Biochemist: How does a nanobody grip a surface that mixes aromatic rings, small side chains, exposed backbone and charged groups? That is the problem posed by this site on the transglycosylase SLT domain-containing protein from Aeromicrobium terrae.

The target sequence: MVGSQADAGQASQAAPVDDSALGVAADRVSRSTLRPAIAELQKEQKERAAALKDPRTAARQLLAERGWAGEFSCLDALWSGESGWDPRATNQSSGAYGIPQSLPATKMATAGKDWRTNPITQIRWGLGYIEASYGSPCAAQAFKQGHGWY

The starting nanobody: QVQLQESGGGLVQAGSSLRLACAATGSSSKIFEAGWYRQAPGKQRGMVAIIYPRGITYYADSVKGRFTISRDNAKNTVYLQMNSLKPEDTATYYCHASLPGRGSGAGGKYSYWGQGTQVTVSS

A model of the two together, with the target as the first chain:
């Protein structure tokens, strides 16, 4: 493996939020501040779970946010070839990791602390990398077709 | 084989400037992407600055406005200009660069690290 950086943060799973444990009775003083934070955590967990089941749909949404709605077929070809859209895909010889095959893997920490396991974080990072390196997903796919890497 | 050679570190007083250089040797391939990372004793290595092929740069919040990453493709070298240095900038600074493998477009992209250069900023 060329160029190894310890990216051995914890491979911790997100703990599920127990709605019953967030119960109503104990929290009159803090009720107004806890309810929005709990709802946001539940939304984030639902979005992450959906993206784990269908990362391509999450990517379509994130592409649209960047004005790249027409770029999905190129992104799909690119990341199907890199990782098969597996957020834990690892190239054992290089250490390239995740859906976008980041190298070093720890670059994805700039998009979020949960980068090891959260496909949304990985996709956000990968789209930023594509923009900064190639300008667009279709440019990145064309580059990979000509060079065998991106 | 490919080596990244860092230079430019040293002991300076707060408020001083230093310029780090990282030269890629041992390959005719040009640096694709590069960055500077730093590690103080007992801490994890953290990103300082990254430069991408289109010239777009990213900086850690703690160094924005004070540090500038740049590259010279003719010399296959990446620089970090560090201005207004503070004692908390004290660390070993490591260059990272990715370069294409030799031969074909199917040869891949490889990641390399330098051995580190010490920057010490005294108050």
């Amino acid at each position: 493996m060329v160029g190894s950086q310890a990216d051995a943060g914890q491979a911790s799973q997100a703990a599920p939020v127990d709605d019953s444990a967030l119960g109503v009775a104990a929290d009159r003083v803090s009720r107004s501040t806890l309810r929005p934070a709990i709802a946001e955590l539940q939304k984030e967990q639902k979005e992450r779970a959906a993206a784990l089941k269908d990362p391509r749909t999450a990517a379509r949404q994130l592409l649209a946010e960047r004005g790249w709605a027409g770029e999905f077929s190129c992104l799909d070809a690119l990341w199907s070839g890199e990782s098969g859209w597996d957020p834990r895909a690892t190239n054992q010889s290089s250490g390239a990791y995740g859906i976008p095959q980041s190298l070093p893997a720890t670059k994805m920490a700039t998009a979020g602390k949960d980068w090891r396991t959260n496909p949304i974080t990985q996709i956000r990072w990968g789209l930023g990398y594509i923009e900064a390196s190639y300008g667009s997903p279709c440019a990145a796919q064309a580059f990979k077709q000509g060079h065998g890497w991106y | 084989q490919v080596q990244l050679q860092e230079s430019g570190g040293g002991l300076v007083q707060a408020g001083s400037s230093l310029r780090l250089a990282c030269a890629a040797t041992g390959s005719s391939s040009k640096i694709f992407e590069a960055g500077w990372y730093r590690q103080a004793p007992g801490k994890q290595r953290g990103m300082v600055a990254i430069i991408y092929p289109r010239g777009i740069t990213y900086y850690a919040d703690s160094v924005k406005g004070r540090f500038t990453i740049s590259r010279d493709n003719a010399k296959n070298t990446v620089y970090l200009q560090m201005n207004s240095l503070k004692p908390e900038d004290t660390a070993t600074y490591y260059c990272h660069a990715s370069l294409p493998g030799r031969g074909s477009g199917a040869g891949g992209k490889y990641s390399y690290w330098g051995q580190g250069t010490q920057v010490t900023v005294s108050s």

Structural biologist: It has to bury greasy surface without stranding polar groups. All structures and effects on binding here come from computation, not experiment. Numbering runs sequentially along each chain, not by an antibody scheme. Each variant is built on and compared with the template, the best design so far.

Biochemist: Take p.Arg54Ile with p.Ile56Leu, in CDR2. The binder's Arg54 hydrogen-bonds to the backbone of target Glu131 and lies along Ala132 to Gly135, while Ile56 rests on Ala132.

Structural biologist: The modelled interaction gets much weaker, and no reliable pose emerges. Losing arginine's reach and hydrogen bond is a plausible cause, but the two replacements cannot be separated.

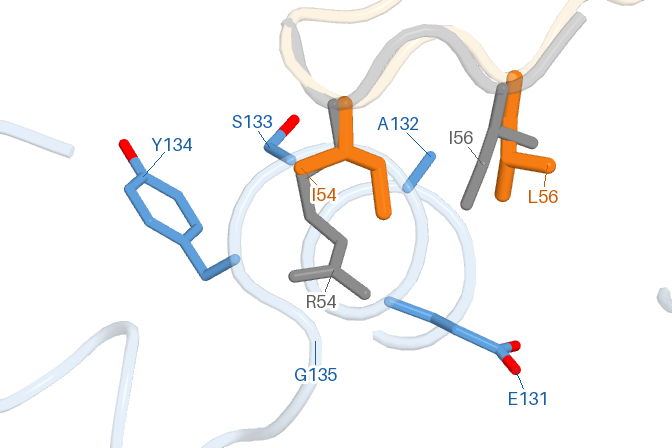
Replacements p.Arg54Ile and p.Ile56Leu beside target Glu131 to Gly135, with old side chains gray, new ones orange and target residues blue. Each close-up shows one of several predicted models, with close polar atoms joined by dashes; only those that persist from model to model count as bonds in the text.

Biochemist: What about p.Glu33Asp with p.Tyr52Val? Glu33 in CDR1 packs against target Lys107 and forms a salt bridge with it; Tyr52 in CDR2 covers target Tyr129 and Ala132.

Structural biologist: Together they weaken the modelled interaction. Asp33 keeps the bridge and adds a hydrogen bond to Tyr129. Valine meets the same neighbours as tyrosine, though perhaps with too little surface.

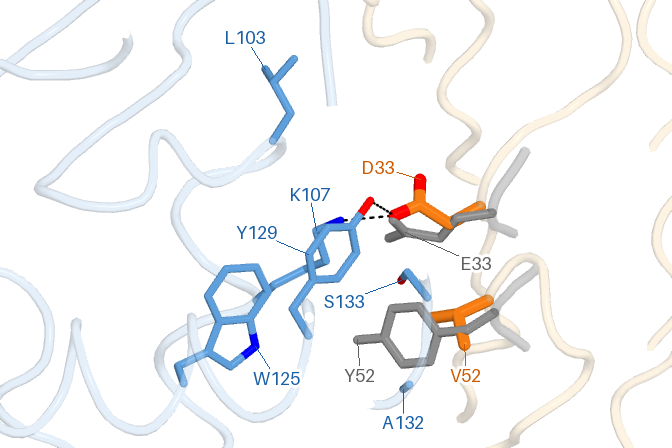
Replacements p.Glu33Asp and p.Tyr52Val near target Lys107, Tyr129 and Ala132.

Biochemist: And p.Gly105Ser, where CDR3 only grazes target His147 and Trp149?

Structural biologist: The modelled interaction is essentially unchanged. Serine just brushes His147, so this position probably contributes little.

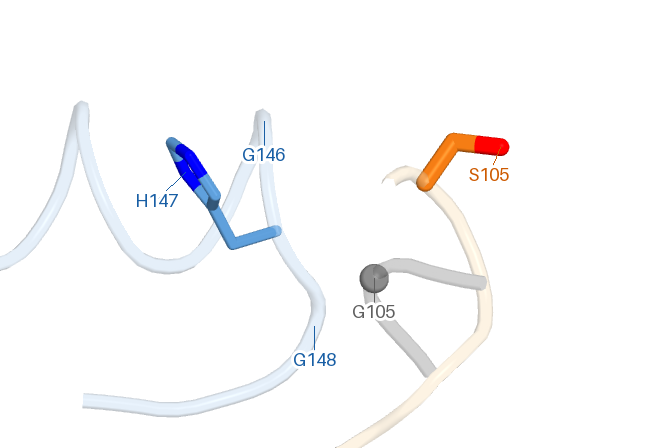
Replacement p.Gly105Ser near target Gly146, His147 and Gly148.

Biochemist: Suppose p.Arg54Asn comes with p.Gly108Phe. Arg54 spans target Glu131 to Gly135, and Gly108 in CDR3 skims target Trp149.

Structural biologist: The modelled interaction gets weaker. The pose shifts, and Asn54 reaches only Ala132, packing there and bonding to its backbone. Phe108 still only skims Trp149. The shorter reach at 54 may be responsible, though neither replacement is isolated.

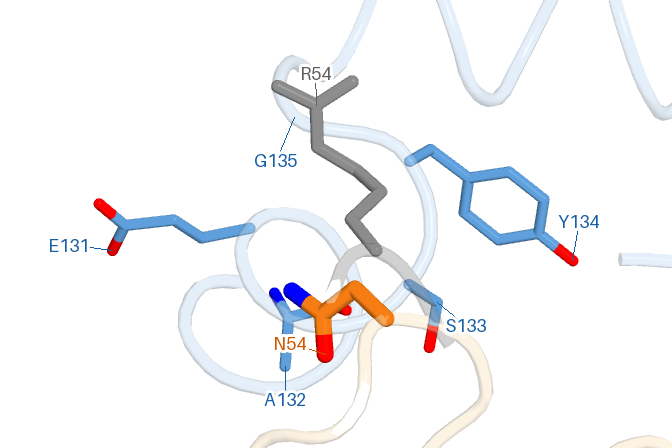
Replacement p.Arg54Asn beside target Glu131 to Gly135.

Biochemist: Consider p.Phe32Tyr with p.Gly105Tyr. Phe32 in CDR1 nestles against target Ser133, Tyr134 and Trp149; Gly105 lightly touches His147 and Trp149.

Structural biologist: This pair gives a weaker modelled interaction. Tyr32 keeps Trp149 and hydrogen-bonds to Tyr134, but loses the packing on Ser133 and Tyr134. Tyr105 finds no lasting partner. Either could be at fault.

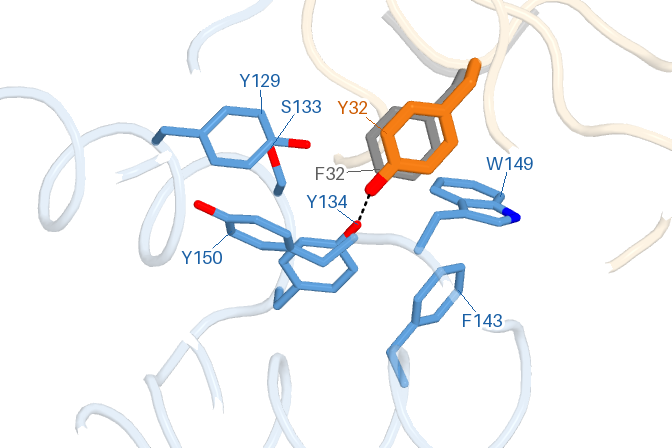
Replacement p.Phe32Tyr among target Ser133, Tyr134 and Trp149.

Biochemist: What does p.Phe32Leu do alone, in place of the ring that meets those three target residues?

Structural biologist: It weakens the modelled interaction. Leucine retains only Trp149, suggesting that greasiness is not enough and the broad ring is needed to span the patch.

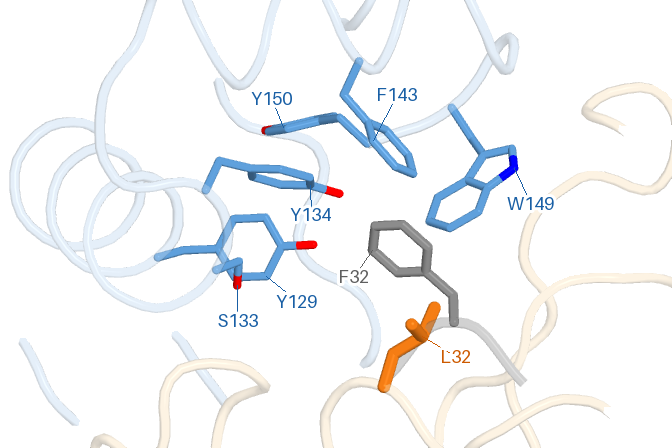
Replacement p.Phe32Leu among target Ser133, Tyr134 and Trp149.

Biochemist: And p.Phe32Leu with p.Glu33Asp, altering both that ring and the partner of target Lys107?

Structural biologist: Again the modelled interaction gets weaker. Asp33 holds the salt bridge, but Leu32 meets only Trp149, which may suffice to explain the loss.

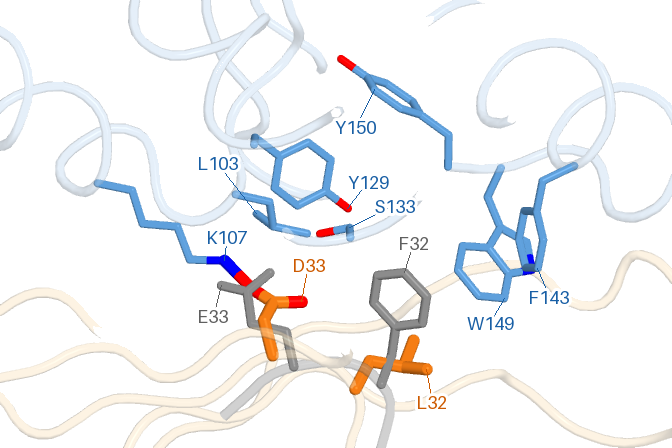
Replacements p.Phe32Leu and p.Glu33Asp near target Lys107, Ser133 and Trp149.

Biochemist: How about p.Tyr58Phe in CDR2? The tyrosine sits loosely beside target Gly128 and Ala132.

Structural biologist: The modelled interaction stays about level. Phenylalanine makes no persistent contact, so the hydroxyl seems to matter little in this template.

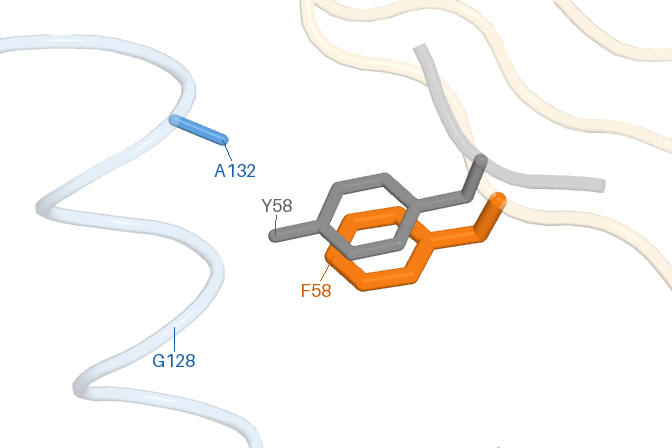
Replacement p.Tyr58Phe near target Gly128 and Ala132.

Biochemist: What of p.Glu33Asp by itself, shortening the acid that leans on and pairs with target Lys107?

Structural biologist: The modelled interaction gets stronger, and this variant becomes the template. The salt bridge stays while the packing goes, so contacts alone don't explain the gain; a shorter acid may have less flexibility to lose on pairing. The earlier losses alongside Asp33 now point to Val52 and Leu32.

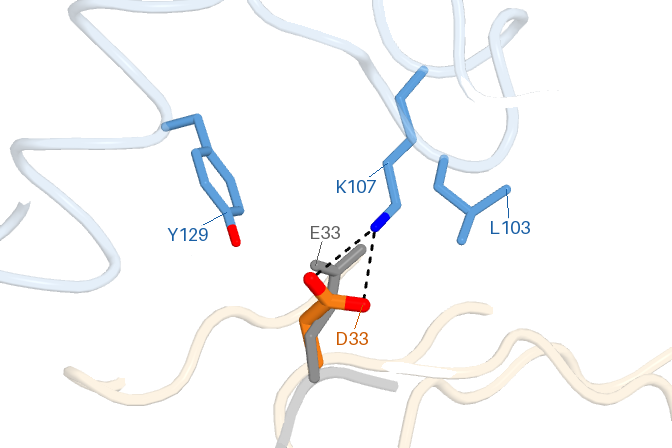
Replacement p.Glu33Asp near target Leu103, Lys107 and Tyr129.

Biochemist: In CDR3, Pro100 lies against target Trp149. What happens with p.Pro100Phe?

Structural biologist: There is no appreciable change in the modelled interaction. Phenylalanine rests on the same tryptophan, and its extra bulk apparently adds nothing.

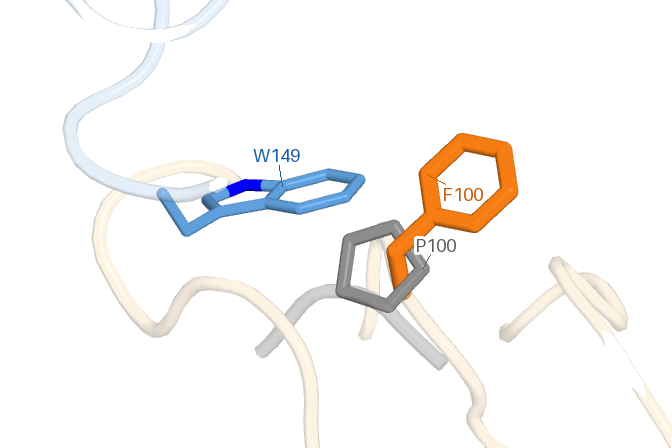
Replacement p.Pro100Phe against target Trp149.

Biochemist: And p.Arg54Asp? Here Arg54 follows target Ala132 to Gly135, bonds to the Glu131 backbone and makes a main-chain hydrogen bond with Ala132.

Structural biologist: The modelled interaction gets far weaker, with no dependable placement of the binder. This target stretch ends a helix, where free carbonyls tend to welcome a positive donor. A short acid probably offers neither the right charge nor the reach.

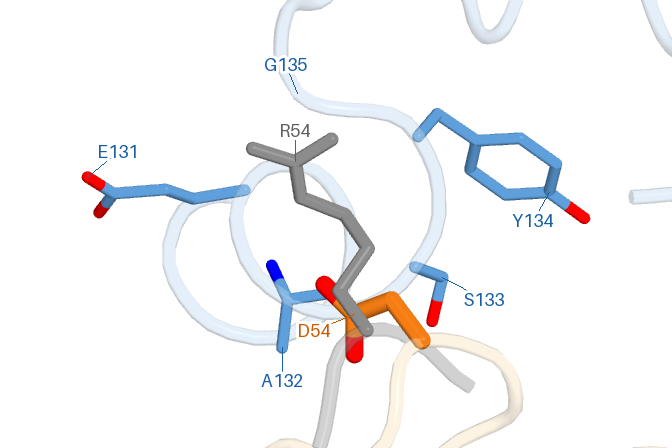
Replacement p.Arg54Asp beside target Glu131 to Gly135.

Biochemist: What if p.Asp33Asn accompanies p.Arg54Asp, changing the partners of both target Lys107 and that helix end?

Structural biologist: A much weaker modelled interaction results, again without a trustworthy pose. Asparagine cannot form a salt bridge, but Asp54 alone does comparable damage, so the cost of Asn33 is unknown.

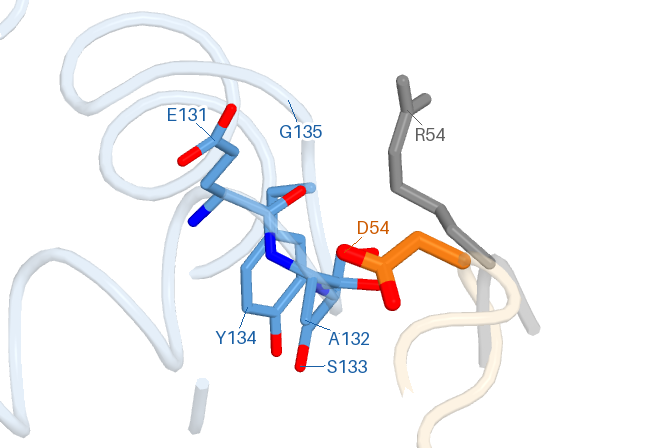
Replacement p.Arg54Asp beside target Glu131 to Gly135, with the variant laid onto the template's pose.

Biochemist: Take p.Ile50Asn with p.Gly108His. Ile50 in CDR2 just reaches target Lys107 and Thr110, and Gly108 brushes Trp149.

Structural biologist: The modelled interaction gets stronger, and both replacements enter the template. The pose shifts, yet Asn50 has no consistent target contact and His108 only grazes Trp149. These contacts don't account for the gain, and neither replacement can be credited alone.

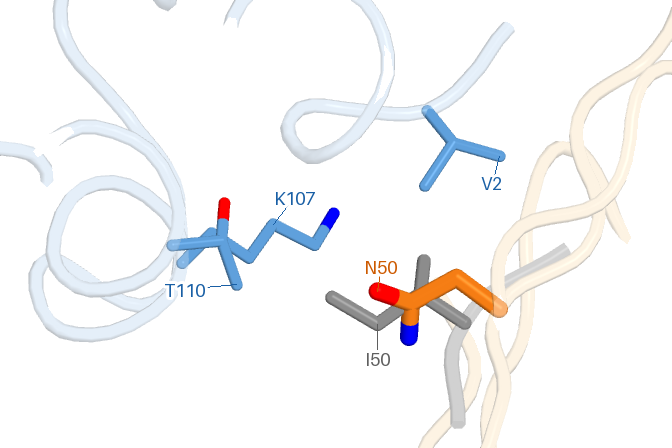
Replacement p.Ile50Asn near target Lys107 and Thr110.

Biochemist: And p.Gly107Met, at a CDR3 glycine that skirts target His147, Gly148 and Trp149?

Structural biologist: The modelled interaction holds steady. Despite a shifted pose, methionine touches the same residues just as lightly, so it probably buries little.

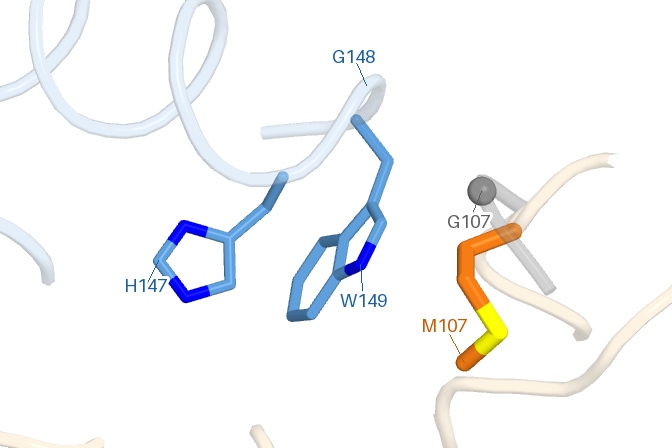
Replacement p.Gly107Met near target His147, Gly148 and Trp149.

Biochemist: Ser111 in CDR3 sits against target Leu103. What does p.Ser111Phe bring?

Structural biologist: It leaves the modelled interaction much as it is. The pose moves and the ring covers both Leu103 and Pro104, but the added contact brings no evident benefit.

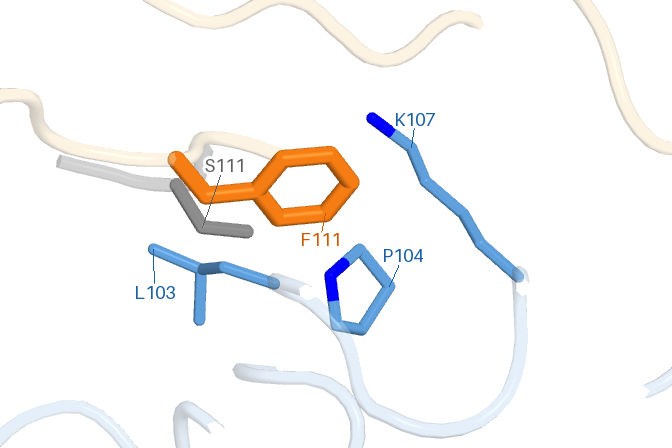
Replacement p.Ser111Phe near target Leu103, Pro104 and Lys107.

Biochemist: What about p.Ser98Ile? This CDR3 serine has no regular partner on the target.

Structural biologist: The modelled interaction gets stronger, so Ile98 joins the template. It packs against target Leu103 as the pose shifts, while the binder's Lys109 loses its hydrogen bond to target Tyr129. Burying the leucine plausibly outweighs that loss.

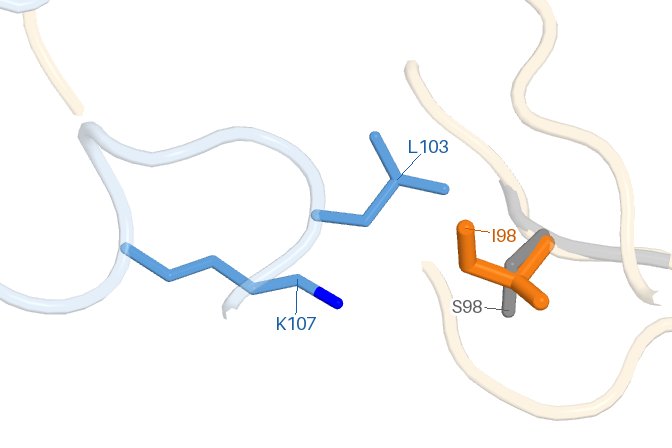
Replacement p.Ser98Ile near target Leu103 and Lys107.

Biochemist: And p.Phe32Asp, where the ring still lies on target Ser133, Tyr134 and Trp149?

Structural biologist: The modelled interaction weakens sharply. Aspartate keeps only Trp149, and the binder's Trp113 comes away from target Pro104. A small charged group likely covers this aromatic patch poorly and is costly to strip of water.

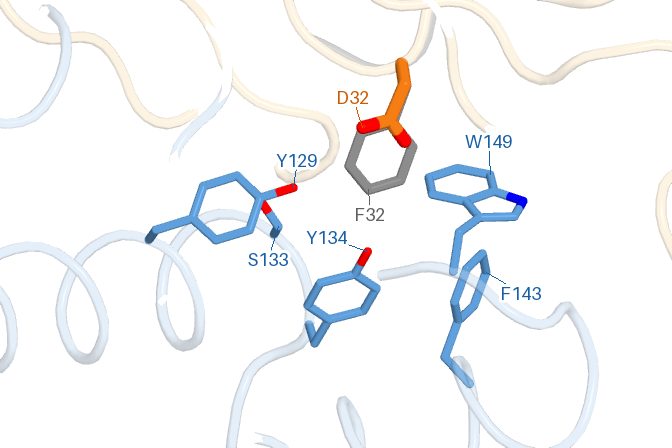
Replacement p.Phe32Asp among target Ser133, Tyr134 and Trp149.

Biochemist: How does p.Phe32Leu fare in this template, with Phe32 making those same three contacts?

Structural biologist: It makes the modelled interaction far weaker. Leucine again meets only Trp149. The binder's Asp33 and Lys109 both gain hydrogen bonds to target Tyr129, but these apparently cannot make up for the ring.

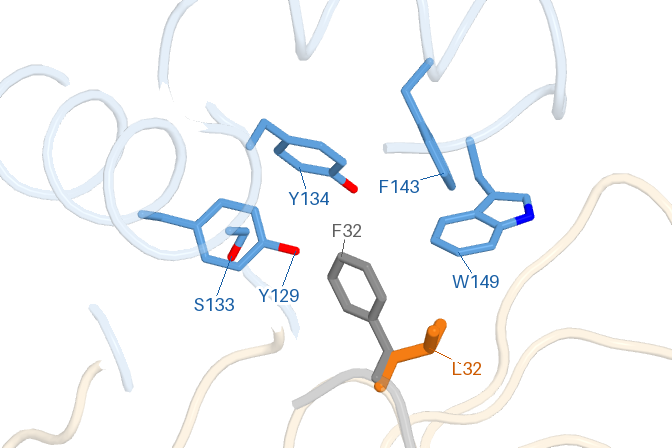
Replacement p.Phe32Leu near target Tyr129, Ser133, Tyr134 and Trp149.

Biochemist: Which design comes out best overall?

Structural biologist: The one carrying p.Glu33Asp, p.Ile50Asn, p.Ser98Ile and p.Gly108His. Its modelled interaction is far stronger than the starting nanobody's, and its interface is predicted with confidence.

Its sequence: QVQLQESGGGLVQAGSSLRLACAATGSSSKIFDAGWYRQAPGKQRGMVANIYPRGITYYADSVKGRFTISRDNAKNTVYLQMNSLKPEDTATYYCHAILPGRGSGAGHKYSYWGQGTQVTVSS

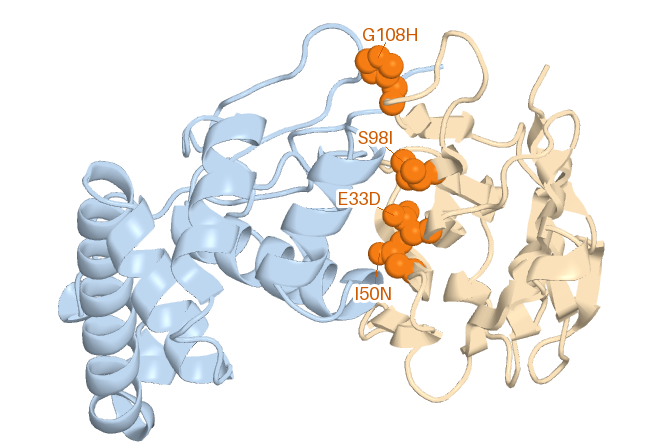
The final complex, with the target pale blue, the binder pale orange and side chains that differ from the start as orange spheres.

Biochemist: So what does this target want from a binder?

Structural biologist: The predictions favor phenylalanine at binder position 32, spanning target Ser133, Tyr134 and Trp149, and arginine at 54, along the helix end from Glu131 to Gly135. They favor a short acid at 33 for target Lys107, a branched hydrophobe at 98 for Leu103, and probably a large ring at 52 over Tyr129 and Ala132. Asn50 and His108 are supported only as a pair.

Around these, the binder's Pro100 and Lys109 rest on target Trp149, His96 and framework Trp113 on Pro104, and framework Met47 on Thr110. The predictions argue against smaller or charged side chains at 32, an acid at 54, and trading packing for hydrogen bonds at 32. Extra bulk at 100, 107 or 111 brings no predicted gain.